Target, a MIP18 family-like domain-containing protein: MAWTYCTINEMTTRERVYERLATVMDPELHVDIVSLGLIYRVVIKDGRIEVTMTLTTPGCPLAPVIERLITEALAPLEAKAVKLKLVWEPAWTKEMMSEEARLALGMV

Starting nanobody, numbered sequentially along its chain: QWQLVESGGGLVQAGGSLRLSCTASGRNSSFHTMGWYRQTAGNEREWVAYITRDGSTNYADSVKGRFTISRDNAKNTVYLQMNSLKPEDTAVYYCAAILNPSGDPKDPYGYISWGQGTPVTVSS

Here is the predicted structure of the unmutated complex.
Amino acid sequence: MAWTYCTINEMTTRERVYERLATVMDPELHVDIVSLGLIYRVVIKDGRIEVTMTLTTPGCPLAPVIERLITEALAPLEAKAVKLKLVWEPAWTKEMMSEEARLALGMV
Amino acid sequence: QWQLVESGGGLVQAGGSLRLSCTASGRNSSFHTMGWYRQTAGNEREWVAYITRDGSTNYADSVKGRFTISRDNAKNTVYLQMNSLKPEDTAVYYCAAILNPSGDPKDPYGYISWGQGTPVTVSS
């Protein structure tokens, strides 16, 4: 009972985070960052959001643009804080894309 | 909007069987990985099993040999066949999905979508 109420609120907010992240387009590929497989995990605790993610290429010059787009996309959720944790393990591969994204980019 | 709907839960006697189903619908419902978690009151969610789009399966040690996960990709549906049920299997069972093959399927924070849960009670 008590877990259900707390977890439902956190799970609903997590789903909203993923929905907002799915509006962020990679500026070169024109595919959203969720479909690209760039989001590894989302943790919500005490009103704070931590997004663990990667990029398609280490050292990508567009990283600050993507980070800004993410911050803007999450702003309507009015979290106490948003932390973007950029990681390189596991390394991104094109196999991490959703089936629909691979078809859209001609990588099947 | 991703949506997962579980069914098949209920009350069963120890030693019995149940089959849970979970159907994904909405945008981008061709999920790479689908899995099952369960939870009892006052405890964290426990991973049970997952299956990838290509059919690779993995099970928690507590259910190996008793539970079988399968999927029908054409129907966007995953199944959990639960045999030889024990009172310790009593929980709310949650279906969950990962859109991409990224991340760890045993990490609940990597799942993009969750069902609302289907309760399973195993009486002695």

All structures and binding effects described here were predicted by computation, and none was measured.

The first mutant combined N28->G, S102->D, D107->I and I112->T, and was strongly disfavored by the calculation. In the parent, N28 lay against target E100, S102 against target Y40 and M96, and I112 against target Y18, while D107 formed a salt bridge with target R41. Isoleucine cannot keep that bridge, but the mutant had no reliable pose and no single mutation could be blamed.

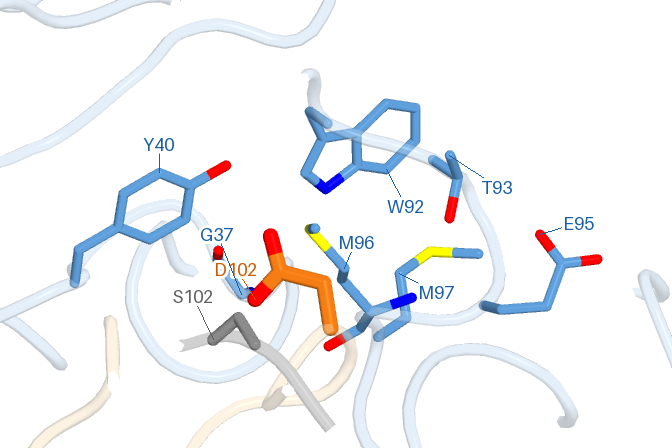
S102->D laid onto the parent's pose near target G37, Y40 and M96, with the old side chain gray, the new one orange and target residues blue. These views use one predicted model apiece and draw its polar contacts as dashes; some don't hold up in repeat predictions, and the text doesn't count them.

N100->D, in CDR3, was computed to be highly unfavorable. The asparagine had hydrogen-bonded to the backbone of target V34 and rested on target M96, whereas the mutant could not be placed with confidence. Aspartate has nearly the same shape but lacks the amide hydrogens, so it probably faced a backbone carbonyl with a negative charge in place of a donor.

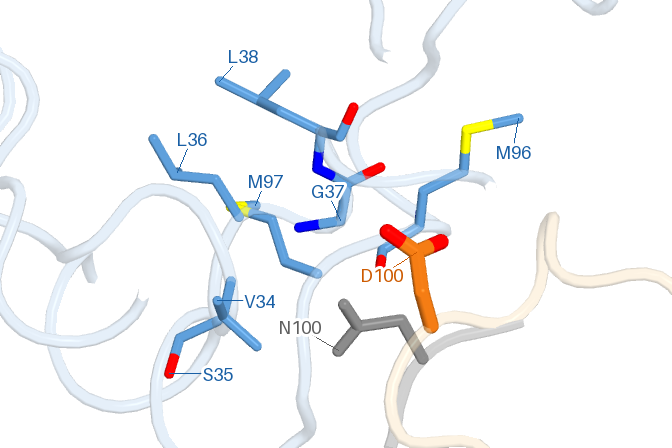
N100->D laid onto the parent's pose, beside target V34, G37 and M96.

The calculation was indifferent to I112->V, and the parent was kept. Valine lay against target Y18 as isoleucine had, suggesting that the extra carbon was dispensable. Binder N100 meanwhile moved its hydrogen bond from the backbone of target V34 to that of M96.

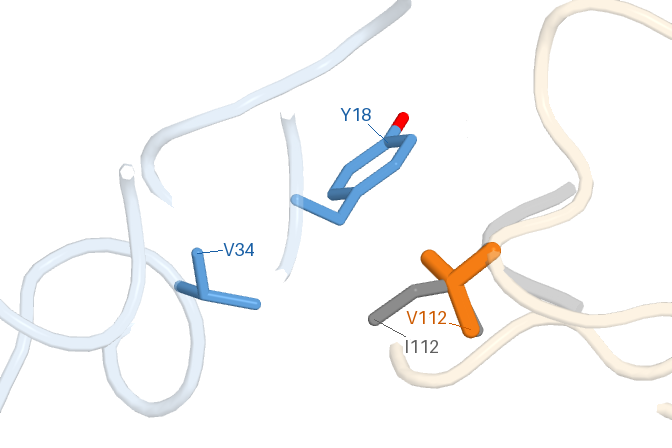
I112->V beside target Y18 and V34.

S30->R, in CDR1, was computed to be neutral and was not retained. Serine had only grazed target E99, while arginine formed a salt bridge with it and also reached target E100. An exposed ion pair may repay little more than the cost of desolvating and ordering its partners.

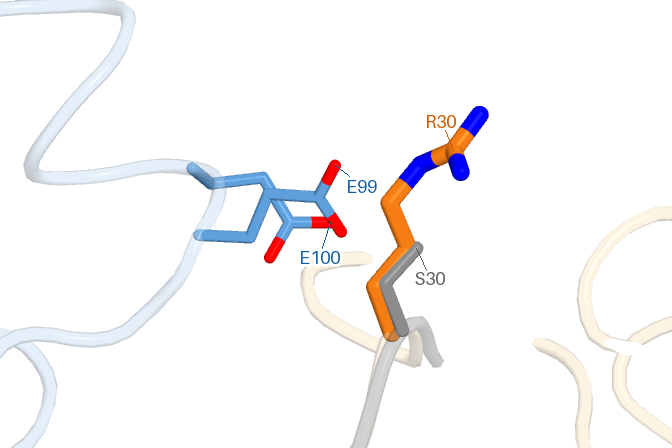
S30->R with target E99 and E100.

Together, N100->S, S102->G, Y109->D and I112->D left predicted binding about level, and the parent stayed. In a shifted pose, S100 hydrogen-bonded to the backbone of target G37 and I39, and D112 to target Y18. Position 109 exchanged its contacts with target R41, V42 and V43 for a backbone hydrogen bond to target R14, and binder R53 lost its salt bridge to target E99. Gains and losses apparently balanced.

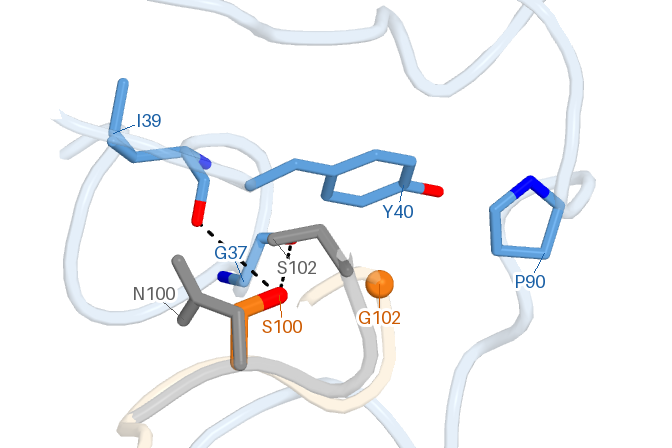
N100->S and S102->G near target G37, I39, Y40 and P90, with the parent laid onto the new pose.

The calculation strongly disfavored Y109->P. Tyrosine had lain across R41 and V43 on a target strand, its main chain hydrogen-bonded to that of V42. The mutant yielded no dependable complex. Proline has no backbone NH and restricts the chain's conformation, either of which could have spoiled the fit along the strand.

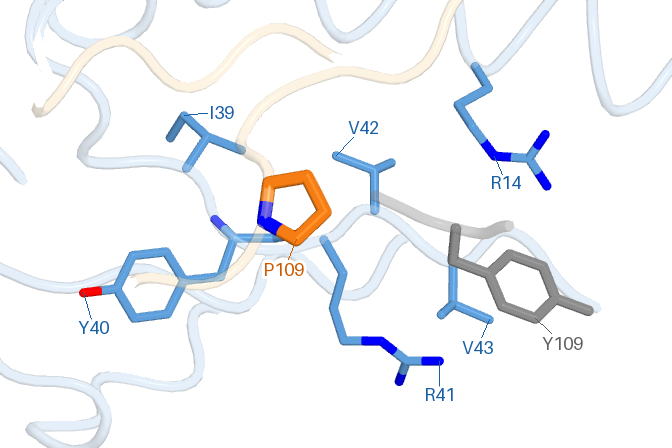
Y109->P laid onto the parent's pose, beside target R41, V42 and V43.

A mutant carrying N100->Q, D107->E and Y111->M was computed to be very unfavorable. No pose could be trusted. Binder Y111 had only brushed target R14 and Y18, but N100 had bonded to the backbone of target V34, and D107 to target R41. Their replacements kept the chemistry and added a methylene, so reach may matter, although neither was tested alone.

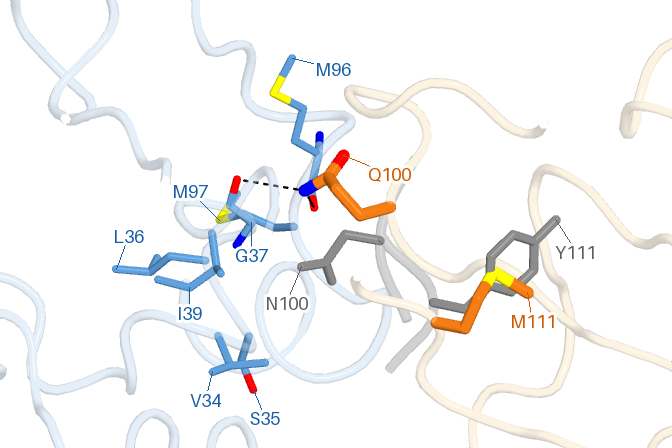
N100->Q and Y111->M, shown with target V34, G37 and M96.

I112->A was favored by the calculation and gave the new parent. Alanine still met the ring of target Y18, so a methyl group appeared sufficient there. Elsewhere contacts were only lost, including a backbone hydrogen bond from binder W114 to target E15, and the contacts therefore did not explain the gain.

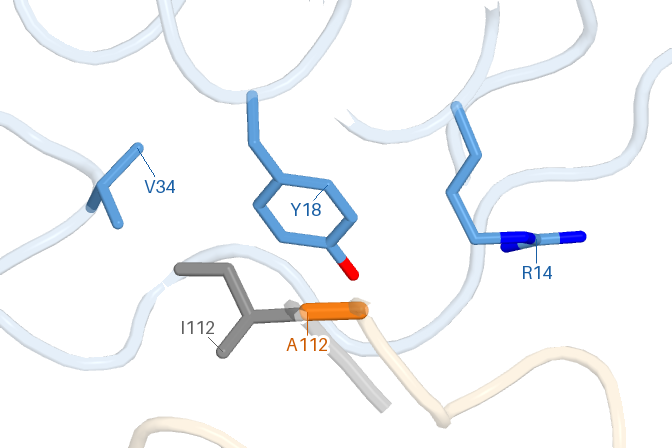
I112->A with target R14, Y18 and V34.

The combination S29->A, S102->G, G103->P and P108->E was computed to be favorable, and all four were carried forward. Position 102 gave up a hydrogen bond to the backbone of target G37 and loosened against target Y40 and M96, while the new P103 settled on Y40. Positions 29 and 108 made no lasting contact. A glycine-proline pair may have shaped a turn that presented the proline ring to the tyrosine, but its share was not isolated.

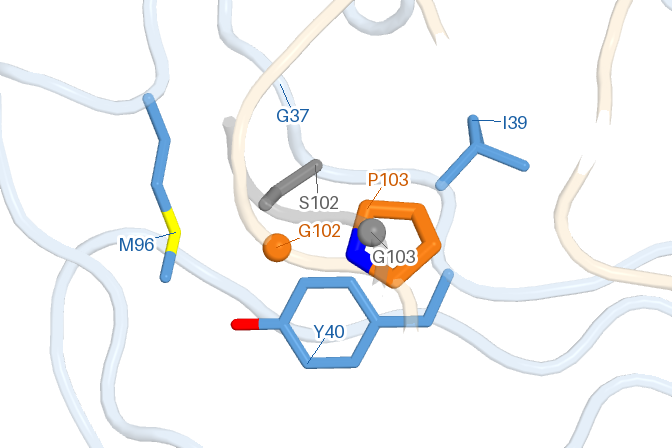
S102->G and G103->P near target G37, Y40 and M96.

H32->D, T33->I and D54->G were heavily disfavored as a set by the calculation. None of these positions steadily touched the target before or after. Binder N100 lost its packing against target M96, which hardly accounted for so large an effect.

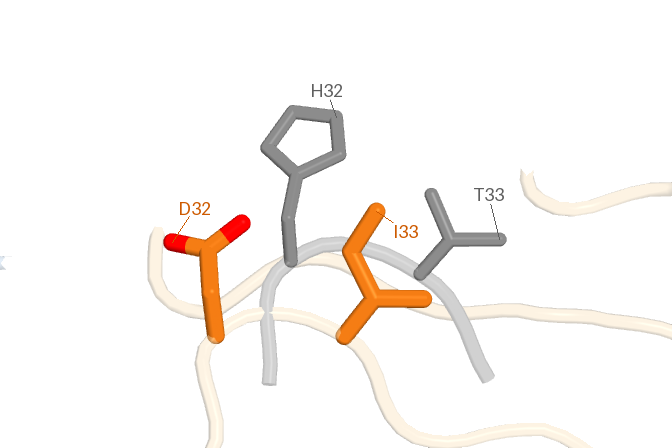
H32->D and T33->I, with no target residue close enough to be drawn.

With N28->K, L99->V, G102->W and P103->Y, the computed result was sharply unfavorable. In the parent, G102 had skimmed target Y40, P90 and M96, and P103 had rested on Y40. Two large aromatic groups may have overfilled this site, although the lack of a credible pose left the cause open.

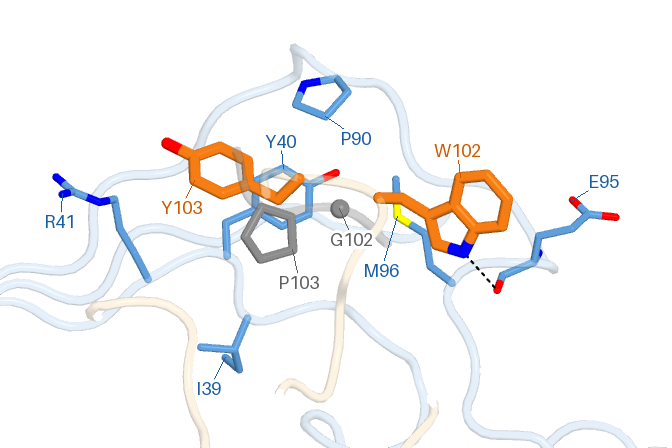
G102->W and P103->Y with target Y40, P90 and M96.

The calculation weighed heavily against the mutant bearing P103->I, D107->Q, G110->I and A112->T. It found no convincing placement. The mutations removed the proline on target Y40 and the charge paired with target R41, and put branched side chains at two small positions near target Y18. Any of these could have contributed.

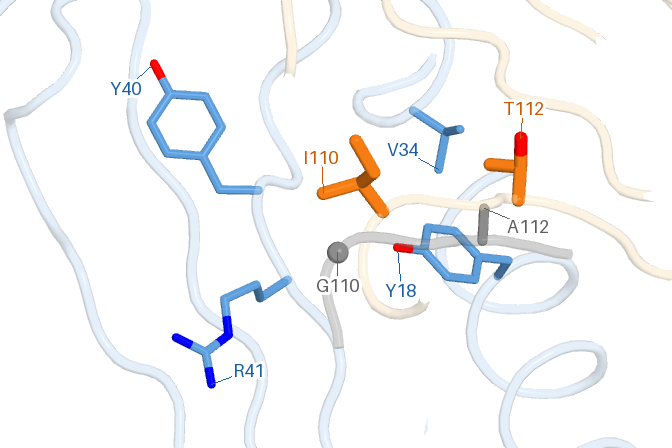
G110->I and A112->T near target Y18, V34, Y40 and R41.

N100->M, D107->W and G110->T were jointly computed to be highly unfavorable. The binding mode became uncertain. Methionine could not donate the asparagine's hydrogen bonds to the backbone of target V34 and M96, nor tryptophan form a salt bridge with target R41, so lost polar pairing was a plausible cause.

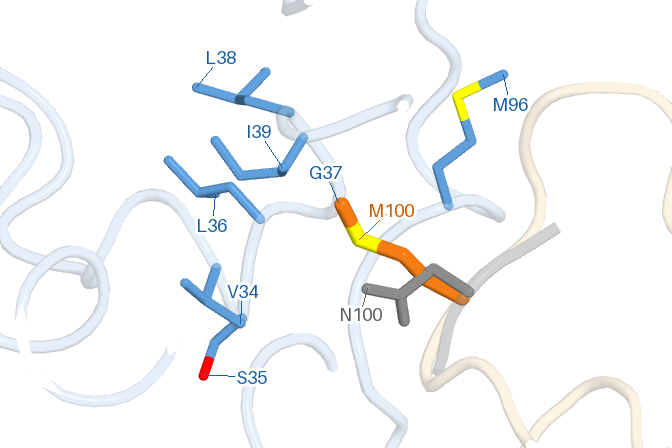
N100->M laid onto the parent's pose, among target V34, G37 and M96.

The mutant with S30->N, N100->S, P103->G and K106->R was strongly disfavored by the calculation. S100 still touched target G37 but lacked the hydrogen bonds to target V34 and M96, and G103 scarcely reached target Y40. Since binder positions 30 and 106 made little or no contact, the losses at 100 and 103 were the likelier explanation.

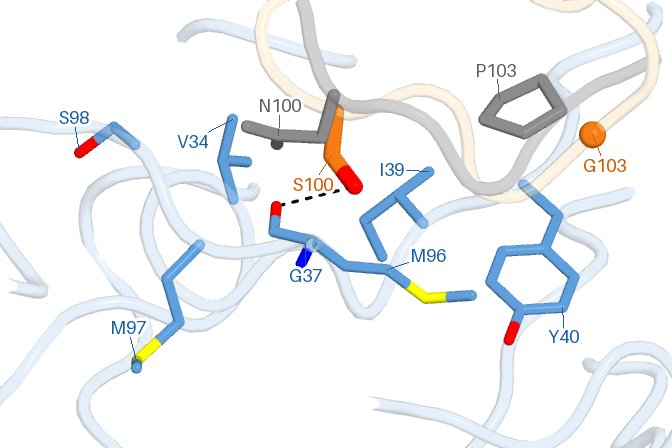
N100->S and P103->G with target V34, G37, Y40 and M96.

Introducing L99->Y, G102->Y, A112->T and S113->N was computed to be very unfavorable. Both tyrosines nevertheless found partners, Y99 against target V34, S35 and S98, and Y102 against target Y40, P90 and M96. Binder N100 switched its hydrogen bond from the backbone of target V34 to S35, and binder Q1 left target E19. The added bulk may have gained surface at the expense of the loop's seating.

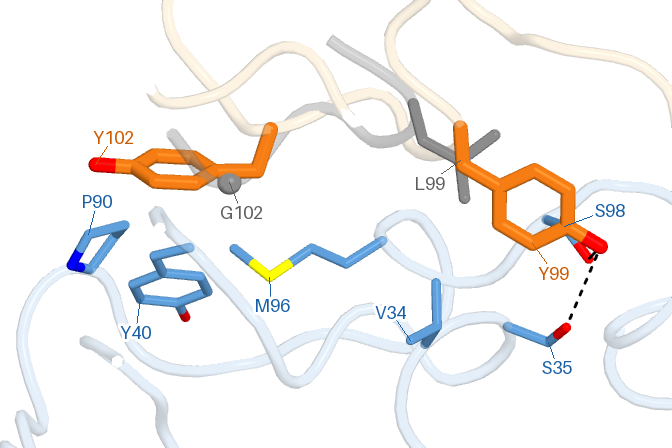
L99->Y and G102->Y with target V34, Y40, M96 and S98.

The calculation strongly favored H32->D, T33->I and I98->R, and this mutant became the parent. Unlike histidine, D32 lay against target S98 and hydrogen-bonded to the backbone of target E99. Framework W2 gained contacts with target E15 and E19, while binder I33 and R98 had no steady target partner. The same mutations at 32 and 33 had been disfavored alongside D54->G, so the difference lay in gaining R98, keeping D54, or both. Arginine may have acted indirectly by organizing the binder's loops.

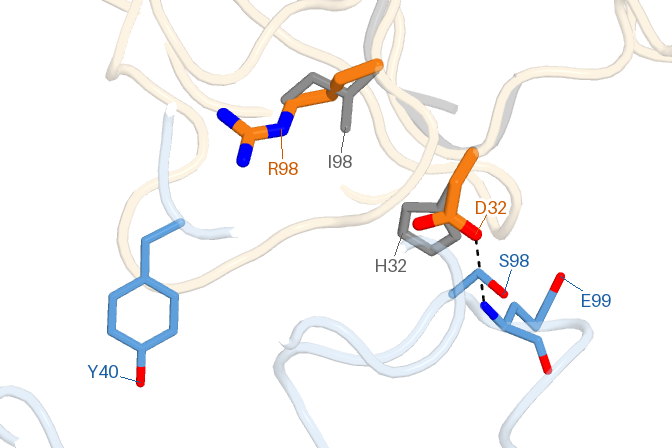
H32->D and I98->R with target Y40, S98 and E99, the earlier binder laid onto the new pose.

I33->T, P103->G, K106->R and A112->P made a mutant computed to be far less favorable than its parent. G103 lost the proline's contacts with target Y40, P90 and M96. P112 remained on target Y18, but binder Q1 and W2 lost their backbone hydrogen bonds to target E19 and E15. The penalty may have arisen in either region.

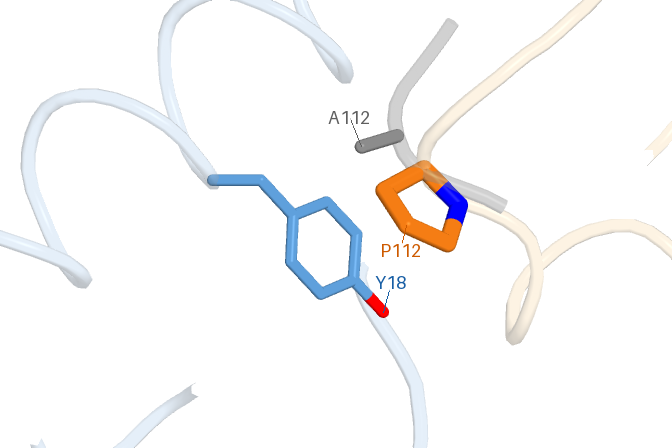
A112->P beside target Y18.

R53->K, G102->A, P103->V and A112->M were together greatly disfavored by the calculation. K53 kept the salt bridge with target E99, but A102 lacked the glycine's main-chain hydrogen bond to target M96, and V103 retained only target Y40 of the proline's partners. M112 extended from target Y18 to V34. The pose shifted, perhaps to accommodate the larger side chains.

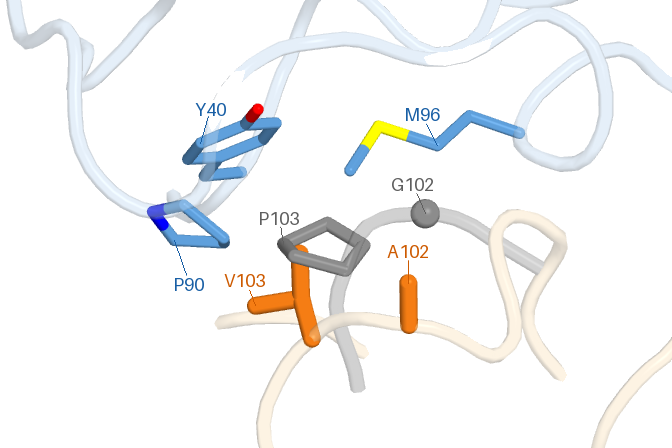
G102->A and P103->V near target Y40, P90 and M96.

On its own, G102->V was computed to be strongly unfavorable. Glycine had hydrogen-bonded to the main chain of target M96, whereas valine made no persistent contact. Although new hydrogen bonds appeared elsewhere, binder W2 parted from target E15 and binder D32 from target S98. The turn probably needed a close approach or a backbone conformation that a branched residue could not manage.

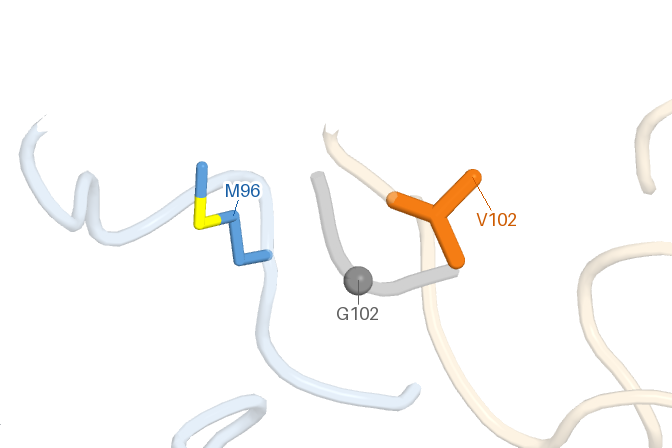
G102->V with target M96.

The best design overall, strongly favored over the start by the calculation and with a confidently predicted interface, carried S29->A, H32->D, T33->I, I98->R, S102->G, G103->P, P108->E and I112->A: QWQLVESGGGLVQAGGSLRLSCTASGRNASFDIMGWYRQTAGNEREWVAYITRDGSTNYADSVKGRFTISRDNAKNTVYLQMNSLKPEDTAVYYCAARLNPGPDPKDEYGYASWGQGTPVTVSS

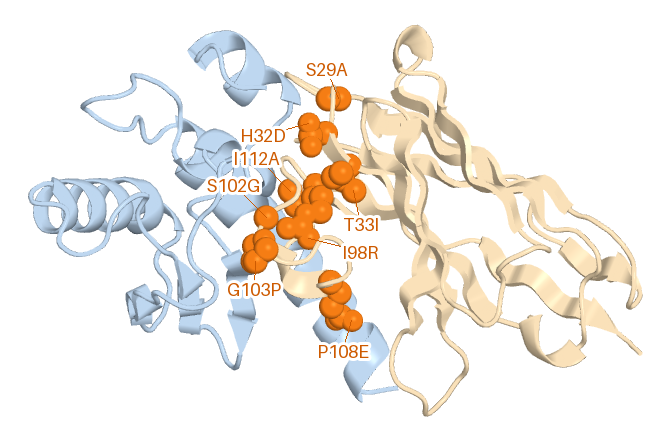
The final complex, with the target pale blue, the binder pale orange and side chains that differ from the start as orange spheres.

The predictions favored a binder whose CDR3 fitted closely against the target's backbone. Binder N100 offered an amide donor to target V34, G102 bonded to the main chain of target M96, and the flanking P101 and P103 covered target Y40, P90, M96 and M97. An aspartate at 107 paired with target R41, a tyrosine at 109 lay along the same strand, and alanine was the best supported choice at 112, opposite target Y18. Around this core, binder D32 and R53 engaged the target at S98 and E99, and framework Q1, W2 and W114 met the helix bearing target M11, E15 and E19. D32 was favored only in the company of binder I33, D54 and R98.

The clearest things to avoid in the binder, each disfavored as a single mutation, were aspartate at 100, valine at 102 and proline at 109. Combined mutants also argued, less directly, against bulk at 102 and against replacing P103 or D107. Extra contacts alone did not improve predicted binding, and the calculation preferred small side chains at the close approaches, with well-placed polar groups beside them.